Scientist: The target is a VRR-NUC domain-containing protein from Acetatifactor: MREKEIEKYLVNRAAEMGGRALKFVSPGCTGVPDRLVILPGGKIGFLELKAPGKKLRKEQYHRIRRLWDLGCWADAADSREGVDLFLKSLSTGIPVPARAPGMLETEEEP

The starting nanobody, numbered sequentially along its chain, is: QVQLVEYGGGSVQAGGYLRLSCVASGSTGSFDYMGWYRQAPGKERELVASITGRNVINYADSVKGRFTISRDNAKNTVYLQMNSLKPEDTAVYYCAAYRYSPNPRTYWGQGTQVTVSS

A model of the two together, with the target as the first chain:
């Protein structure tokens, strides 16, 4: 499965929920998640999409953490299942990890 | 092992107040997100209030102006001050904590009952 297939799945699933998934570009700011997801009720989150087996770089991981610090929902997904988990978490306000085990490049937390 | 324990639940008359606390133990780091949720019989668990590592706060519309979330990092504790309680606030209240880490996980407390009588 390619990243584009996961992207298409995200776009379709967000639309089915009455929302939008948009490509997000932030010139001059590296590591920012590449999708902006908006669901009814003003529920906004950021999602980094990866092809299966591709890993988050260290800077992407840190950007996601900083977004959480600011009160933004943020995660990464490399599968349709991860996309569904992210969308459910965003819609319900109940955080559940969308990121698969082993998706980080090399990191061991603290 | 991270453990969350809720305190402060109980029975109160409408218009009264309660203060809930959630004490986190076994953690070697801070959480990126903490929140209070509630579940009434026959209903789904819903967000009540949340607070992030940088003190960004969110409230459900139904509790705005009546409930206040806060935290004390020195005590690893998050609080929910509940004022002007209504019978519809009756529910089991749960504390949740989330850390976005190499192994991200959501932690839940056991819940504490809040009952508001008319």
């Amino acid at each position: 499965m390619r990243e584009k297939e996961i992207e298409k799945y995200l776009v379709n699933r967000a639309a089915e929920m009455g929302g939008r998934a948009l490509k997000f570009v932030s010139p001059g700011c590296t590591g920012v998640p590449d999708r902006l997801v908006i669901l009814p009720g003003g529920k906004i989150g950021f999602l980094e999409l990866k092809a299966p087996g591709k890993k988050l770089r260290k800077e992407q991981y840190h950007r996601i953490r900083r977004l959480w610090d600011l009160g933004c929902w943020a995660d990464a997904a490399d599968s349709r299942e991860g996309v569904d988990l992210f969308l459910k978490s965003l819609s319900t306000g109940i955080p559940v990890p969308a990121r698969a085990p082993g998706m980080l490049e090399t990191e061991e937390e603290p | 092992q991270v453990q969350l324990v809720e305190y402060g639940g109980g029975s109160v008359q409408a218009g009264g107040y309660l203060r809930l606390s959630c004490v986190a133990s076994g953690s070697t780091g801070s959480f990126d997100y903490m929140g209070w949720y509630r579940q009434a019989p026959g209903k789904e668990r819903e967000l009540v209030a949340s607070i992030t590592g940088r003190n960004v706060i969110n409230y459900a519309d139904s509790v705005k102006g009546r409930f206040t979330i806060s935290r004390d990092n020195a005590k690893n504790t998050v609080y929910l001050q509940m004022n002007s309680l209504k019978p519809e606030d009756t529910a089991v209240y749960y504390c949740a904590a989330y850390r976005y880490s190499p192994n991200p996980r959501t932690y839940w407390g056991q819940g504490t009952q809040v009952t508001v009588s008319s």

Colleague: The structures are all predictions, and each verdict on binding is computed from their interfaces rather than measured.

Scientist: The first candidate has lysine in place of Arg54, a CDR2 residue resting against the target's Asp69. Would swapping to it improve our hit?

Colleague: No, it's predicted to be a lateral change. Lysine also rests against Asp69, probably because both side chains are long and positive. The starting design remains the current lead.

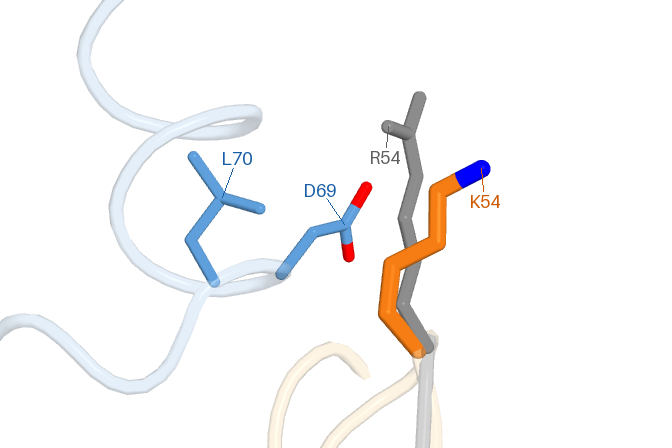
Lysine in place of Arg54 near the target's Asp69 and Leu70, with the old side chain gray, the new one orange and target residues blue. Dashes in these pictures mark polar contacts in a single prediction; a bond that most other predictions lack is treated as absent in the text.

Scientist: Take glutamine in place of Asp32 in CDR1, plus lysine in place of Pro102 in CDR3. Asp32 forms a salt bridge with the target's Arg65 but sits near its Asp69, while Pro102's backbone hydrogen-bonds to target Arg99. How does the pair change engagement?

Colleague: It strengthens predicted engagement, making this the current lead. Gln32 lies against target Trp68. Lys102 keeps the Arg99 bond, touches target Leu104 and hydrogen-bonds with target Glu107 and Glu109. Removing repulsion from Asp69 may help, as may a positive side chain among glutamates, but I can't separate the two.

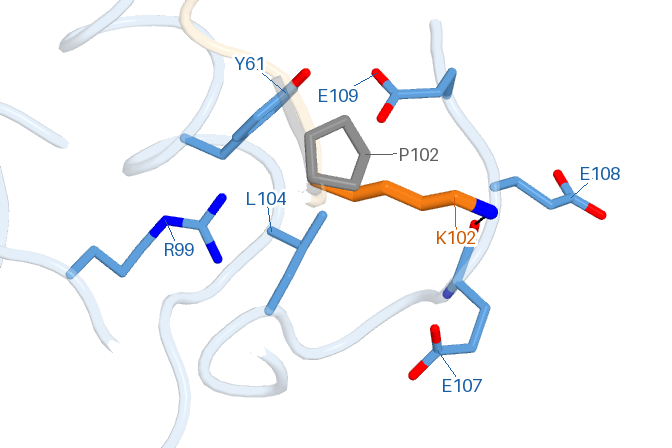
Lysine in place of Pro102, with the target's Tyr61, Arg99, Leu104 and Glu107 to Glu109.

Scientist: In CDR3, Tyr98 sits against the target's Trp68, Pro95 and Pro97. Does arginine in its place make the binder less effective?

Colleague: Yes, far less effective in the prediction, so tyrosine stays. Arginine still touches Trp68 and gains a salt bridge with target Asp75, but loses both prolines. Aromatic rings pack well against proline, and the new charge pair apparently can't replace that.

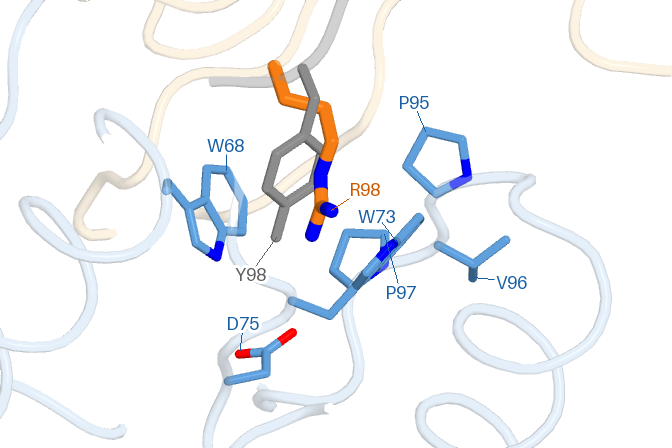
Arginine in place of Tyr98, with the target's Trp68, Asp75, Pro95 and Pro97.

Scientist: Thr106, also in CDR3, touches the target's Pro95 and hydrogen-bonds to its backbone. Briefly, leucine in place of Thr106 and binding?

Colleague: No predicted effect, and we retain threonine. Leucine can't make the side-chain hydrogen bond but still touches Pro95, so nonpolar contact may make up the difference.

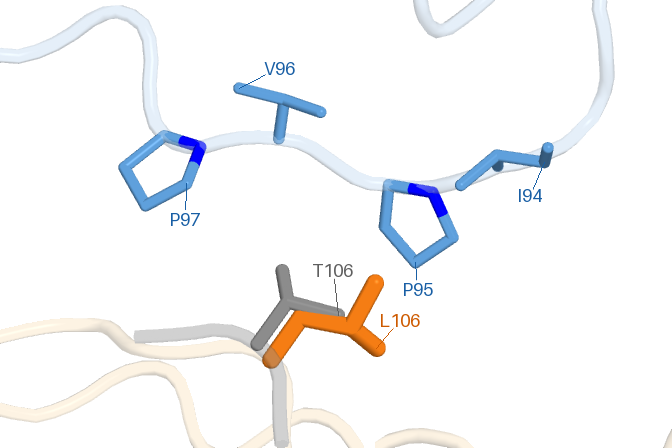
Leucine in place of Thr106, beside the target's Ile94 to Pro97.

Scientist: Ser30 in CDR1 only grazes the target's Arg65. Alanine in its place: keep or toss?

Colleague: Either, as computed binding is unaffected. Alanine has no lasting contact with the target, and serine seems to offer little to lose. The current lead keeps Ser30.

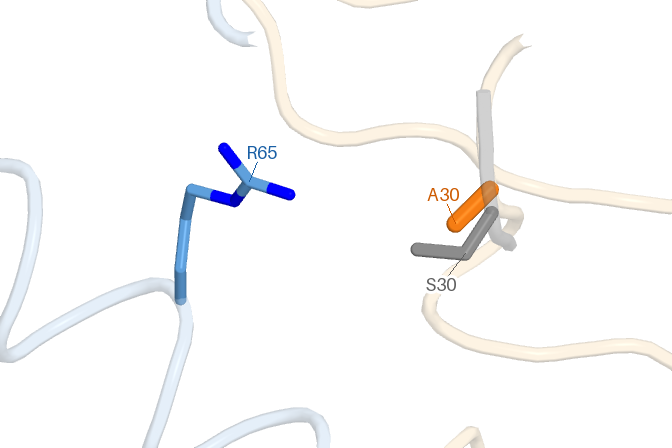
Alanine in place of Ser30, with the target's Arg65.

Scientist: Pro104 in CDR3 lies against the target's Pro97 and Arg99. Would a candidate with threonine there bind better or worse than the current lead?

Colleague: Neither, it's predicted to be about the same. Threonine keeps the Pro97 contact and hydrogen-bonds to Arg99, suggesting another compact residue can do the job. Proline stays.

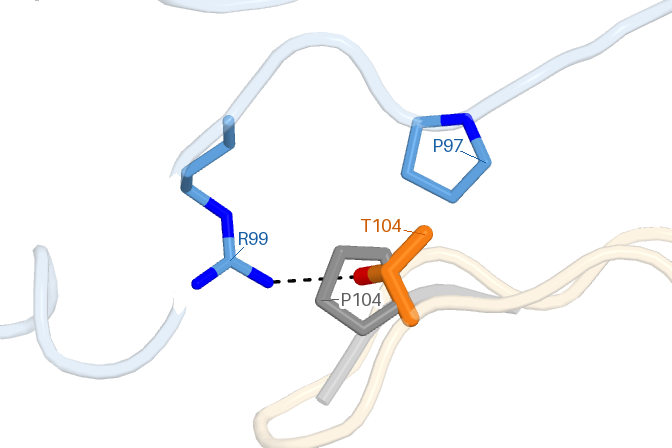
Threonine in place of Pro104, beside the target's Pro97 and Arg99.

Scientist: In the current lead, Arg54 both touches the target's Asp69 and shares a backbone-to-backbone hydrogen bond with it. Would switching to lysine in this setting improve our hit?

Colleague: No, the prediction is a sideways move, and arginine remains. Lysine preserves both interactions and also touches target Leu70. A bond between backbones needs no particular side chain, which may explain the tolerance.

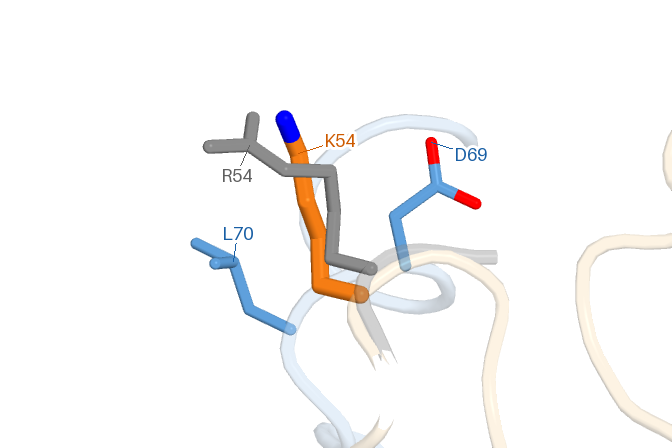
Lysine in place of Arg54, next to the target's Asp69 and Leu70.

Scientist: Consider phenylalanine in place of Tyr33 with asparagine in place of Lys102. Tyr33, in CDR1, contacts the target's Trp68, Trp73 and Pro95, and Lys102 meets its Arg99, Leu104, Glu107 and Glu109. What happens to engagement?

Colleague: Modelled engagement is unchanged, and neither mutation goes forward. Phe33 keeps all three contacts without a hydroxyl. Asn102 instead hydrogen-bonds to the backbone of target Gly102 and Leu104, while binder Asn103 picks up target Pro101. That end of the target may accept several arrangements, although opposing effects could be cancelling.

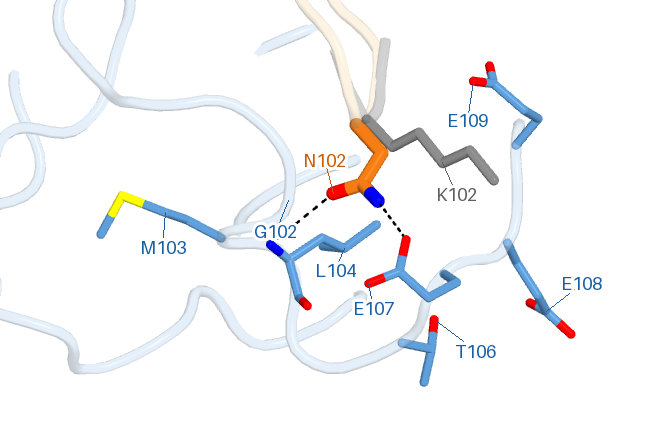
Asparagine in place of Lys102, with the target's Gly102, Met103, Leu104 and Thr106 to Glu109.

Scientist: Does histidine in place of Arg54, with its contact and backbone bond to the target's Asp69, make the binder less effective?

Colleague: No, it's predicted to be equally effective, so Arg54 stays. Histidine touches Asp69 and bonds to its backbone. Elsewhere, binder Gln32 gains hydrogen bonds to target Arg65 and Asp69, and binder Tyr33 to target Gly93, while binder Thr52 and Val56 lose hold of target Asp69 and Leu70. These shifts seem to balance.

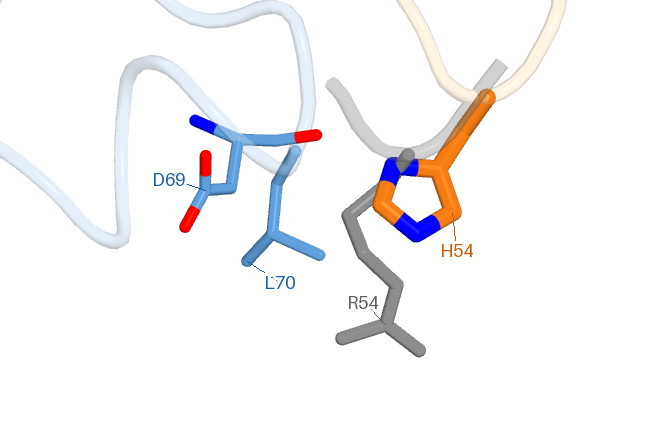
Histidine in place of Arg54, with the target's Asp69 and Leu70.

Scientist: Thr52 in CDR2 touches the target's Asp69 and hydrogen-bonds to its backbone. In short, arginine in place of Thr52 and binding?

Colleague: It improves predicted binding and becomes the current lead. Arginine bonds to the backbone of target Gly71 and lies against Gly71 and Trp73. Binder Arg54 releases target Asp69, and binder Val56 releases target Leu70. Gln32 and Tyr33 gain the same bonds seen with His54, which brought no net benefit there. So the likelier cause is arginine's reach, with its charged end well suited to a backbone carbonyl and an aromatic ring.

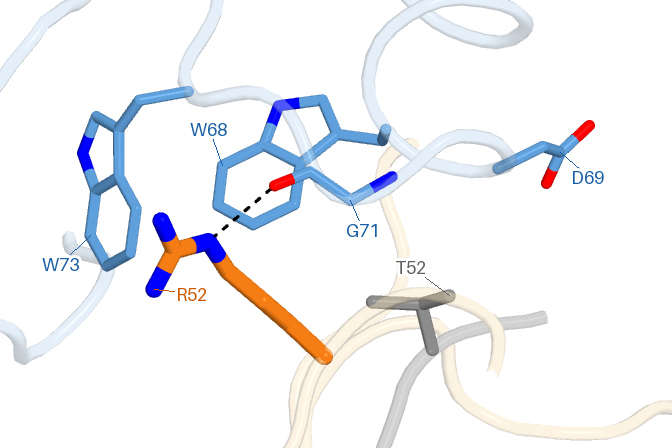
Arginine in place of Thr52, with the target's Trp68, Asp69, Gly71 and Trp73.

Scientist: Now phenylalanine in place of Pro104, which rests on the target's Pro97 and Arg99. Keep or toss?

Colleague: Toss, because predicted binding worsens. The ring loses Pro97 and only skims Arg99, and the binder's Tyr100 and Lys102 both lose their hydrogen bonds to Arg99. Since threonine is tolerated, bulk may be what unsettles the loop.

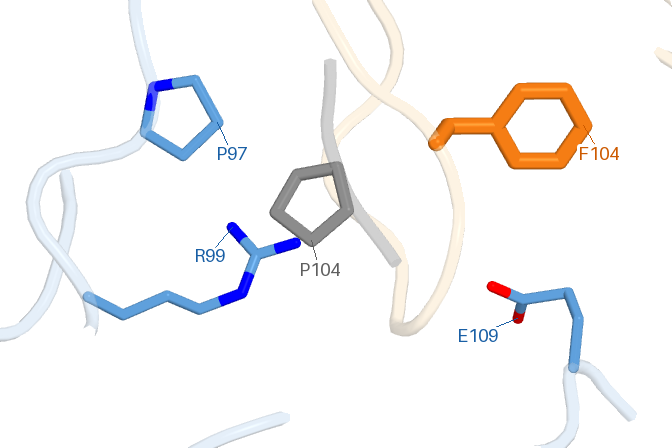
Phenylalanine in place of Pro104, with the target's Pro97, Arg99 and Glu109.

Scientist: Another candidate has arginine in place of Tyr100 and asparagine in place of Thr106. Tyr100, in CDR3, nestles against the target's Tyr61, Ile64, Arg65 and Trp68 and hydrogen-bonds to its Asp75 and Arg99. Thr106 bonds to the backbone of target Pro95. Better or worse than the current lead?

Colleague: Far worse in the prediction, so both are dropped. The binder has no reliable placement, leaving no new contacts to describe. I suspect position 100, where a well-connected ring gives way to a positive charge near two target arginines, but neither mutation is tested alone.

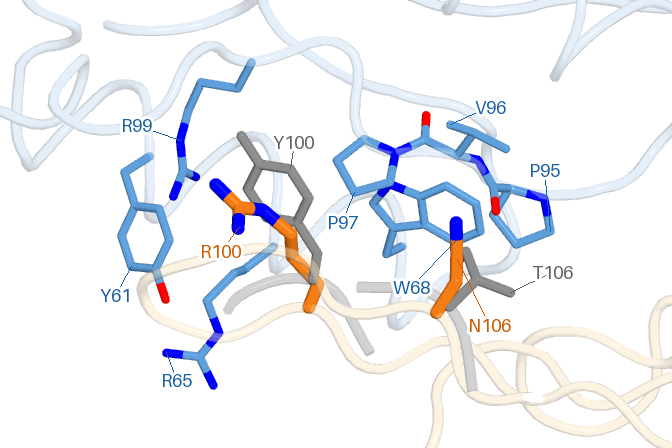
Arginine in place of Tyr100 and asparagine in place of Thr106, laid onto the earlier design's pose near the target's Tyr61, Arg65, Trp68, Pro95 and Arg99.

Scientist: What about serine in place of Arg52, which holds the target's Gly71 and Trp73, plus arginine in place of Pro104, which touches its Pro97 and Arg99? Would that swap improve our hit?

Colleague: No, it's a large predicted setback, and the current lead stands. Ser52 bonds to target Asp69's backbone, as threonine does, giving up Gly71 and Trp73. Arg104 touches target Pro97 and Arg99 through Pro101, and bonds to Arg99's backbone, but brings like charges together. Binder Tyr98 loses target Pro97, and binder Tyr100 loses its bond to Arg99. Both the shortened reach and the repulsion could contribute.

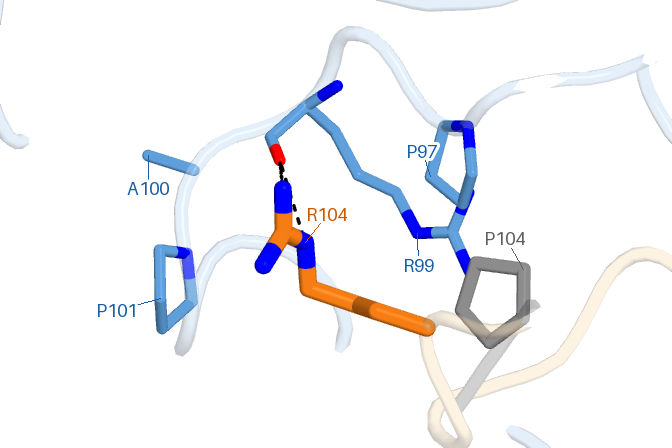
Arginine in place of Pro104, with the target's Pro97, Arg99, Ala100 and Pro101.

Scientist: Val56 in CDR2 now just brushes the target's Leu70 and Gly71. How would threonine in its place alter engagement?

Colleague: It leaves computed engagement unchanged, and valine stays. Threonine has a similar shape and brushes the same residues, probably too lightly for its polarity to matter.

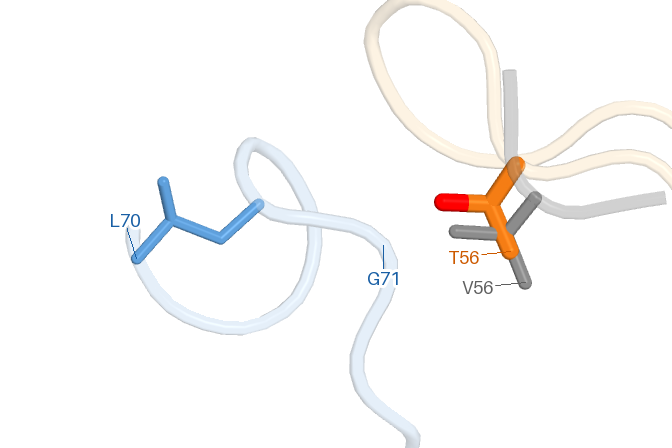
Threonine in place of Val56, near the target's Leu70 and Gly71.

Scientist: Does leucine in place of Val56, at that same light contact, leave the binder less effective?

Colleague: No, it's expected to be just as effective, so again we keep valine. Leucine only grazes target Gly71, which suggests there's no pocket for the extra carbon to fill.

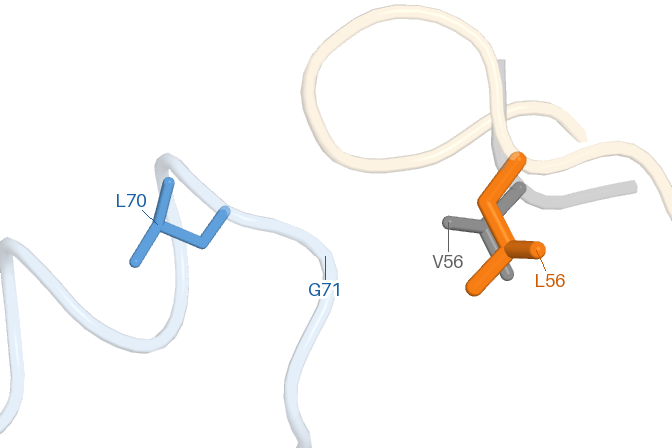
Leucine in place of Val56, near the target's Leu70 and Gly71.

Scientist: Gln32 lies on the target's Trp68 and hydrogen-bonds to its Asp69 and the backbone of its Arg65. Briefly, glutamate in place of Gln32 and binding?

Colleague: It impairs predicted binding, so glutamine stays. Glutamate keeps Trp68 but loses both bonds. It lacks the amide's hydrogen donor and puts a negative charge near Asp69, as the original aspartate does, which likely explains the loss.

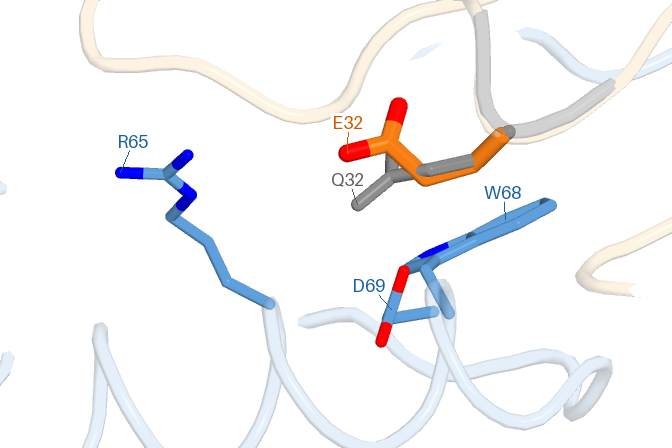
Glutamate in place of Gln32, with the target's Arg65, Trp68 and Asp69.

Scientist: Tyr33 currently touches the target's Trp73 and Pro95 and bonds to the backbone of its Gly93. Leucine in place of Tyr33: keep or toss?

Colleague: Keep, since predicted binding improves, and this is now the current lead. Leucine gives up the hydrogen bond but touches target Trp68, Trp73 and Pro95, and the binder's framework Tyr37 settles against target Gly93. A smaller, branched side chain may fit this nonpolar patch more snugly. Both tyrosine and phenylalanine reach those three residues in earlier designs, though, so contacts alone don't explain the gain.

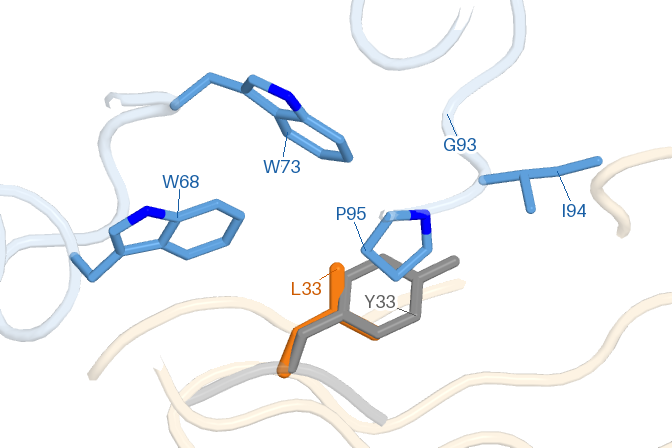
Leucine in place of Tyr33, with the target's Trp68, Trp73 and Gly93 to Pro95.

Scientist: Asn103 in CDR3 scarcely reaches the target's Arg99. Would tryptophan in its place bind better or worse?

Colleague: About the same, by prediction, and asparagine remains. Tryptophan hardly reaches Arg99 either, so its large ring probably lies outside the interface.

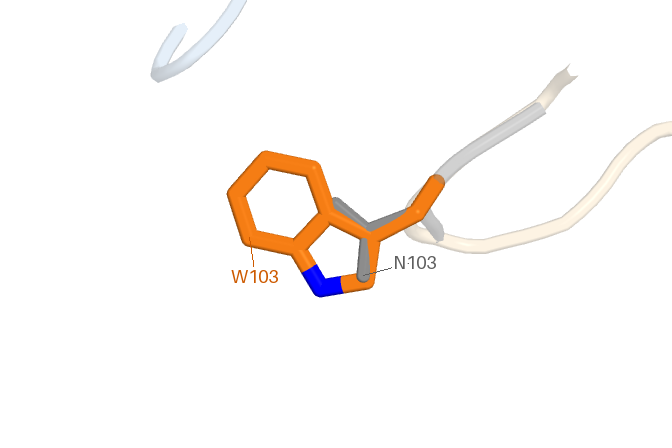
Tryptophan in place of Asn103, with no target residue close enough to draw.

Scientist: Which design comes out best overall?

Colleague: The one carrying Gln32, Leu33, Arg52 and Lys102, which has a confidently modelled interface and is predicted to bind far better than the start: QVQLVEYGGGSVQAGGYLRLSCVASGSTGSFQLMGWYRQAPGKERELVASIRGRNVINYADSVKGRFTISRDNAKNTVYLQMNSLKPEDTAVYYCAAYRYSKNPRTYWGQGTQVTVSS

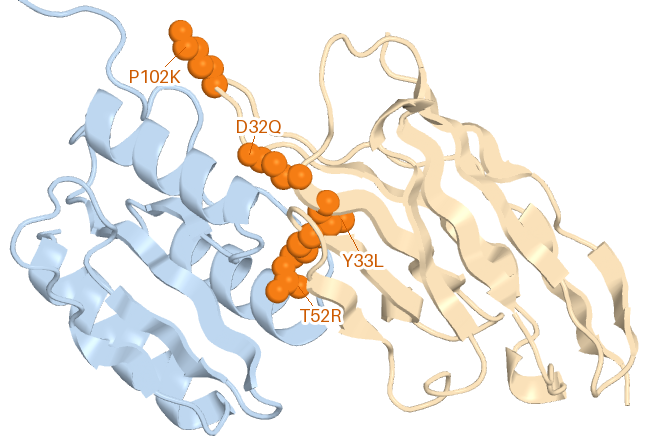
The whole final complex, with the target pale blue, the binder pale orange and side chains that differ from the start as orange spheres.

Scientist: So what does this target want from a binder?

Colleague: The predictions favor nonpolar packing around the target's Trp68, Trp73, Pro95 and Pro97, supplied by the binder's Leu33 and Tyr98, with framework Tyr37 and Trp108 covering target Ile94. They favor keeping Tyr100, whose ring meets the target's helix while it hydrogen-bonds to target Asp75 and Arg99. Binder position 32 prefers a neutral amide, 52 a long arginine reaching target Gly71 and Trp73, and 104 a compact residue. Lys102 comes along, though its own contribution is unproven, and binder positions 30, 54, 56, 103 and 106 tolerate the single mutations tried.

They argue against negative charge at 32, arginine at 98 even with its salt bridge, and a bulky ring at 104. Arginine at 100 or 104, near the target's Arg99, also looks risky, although each appears only alongside another mutation.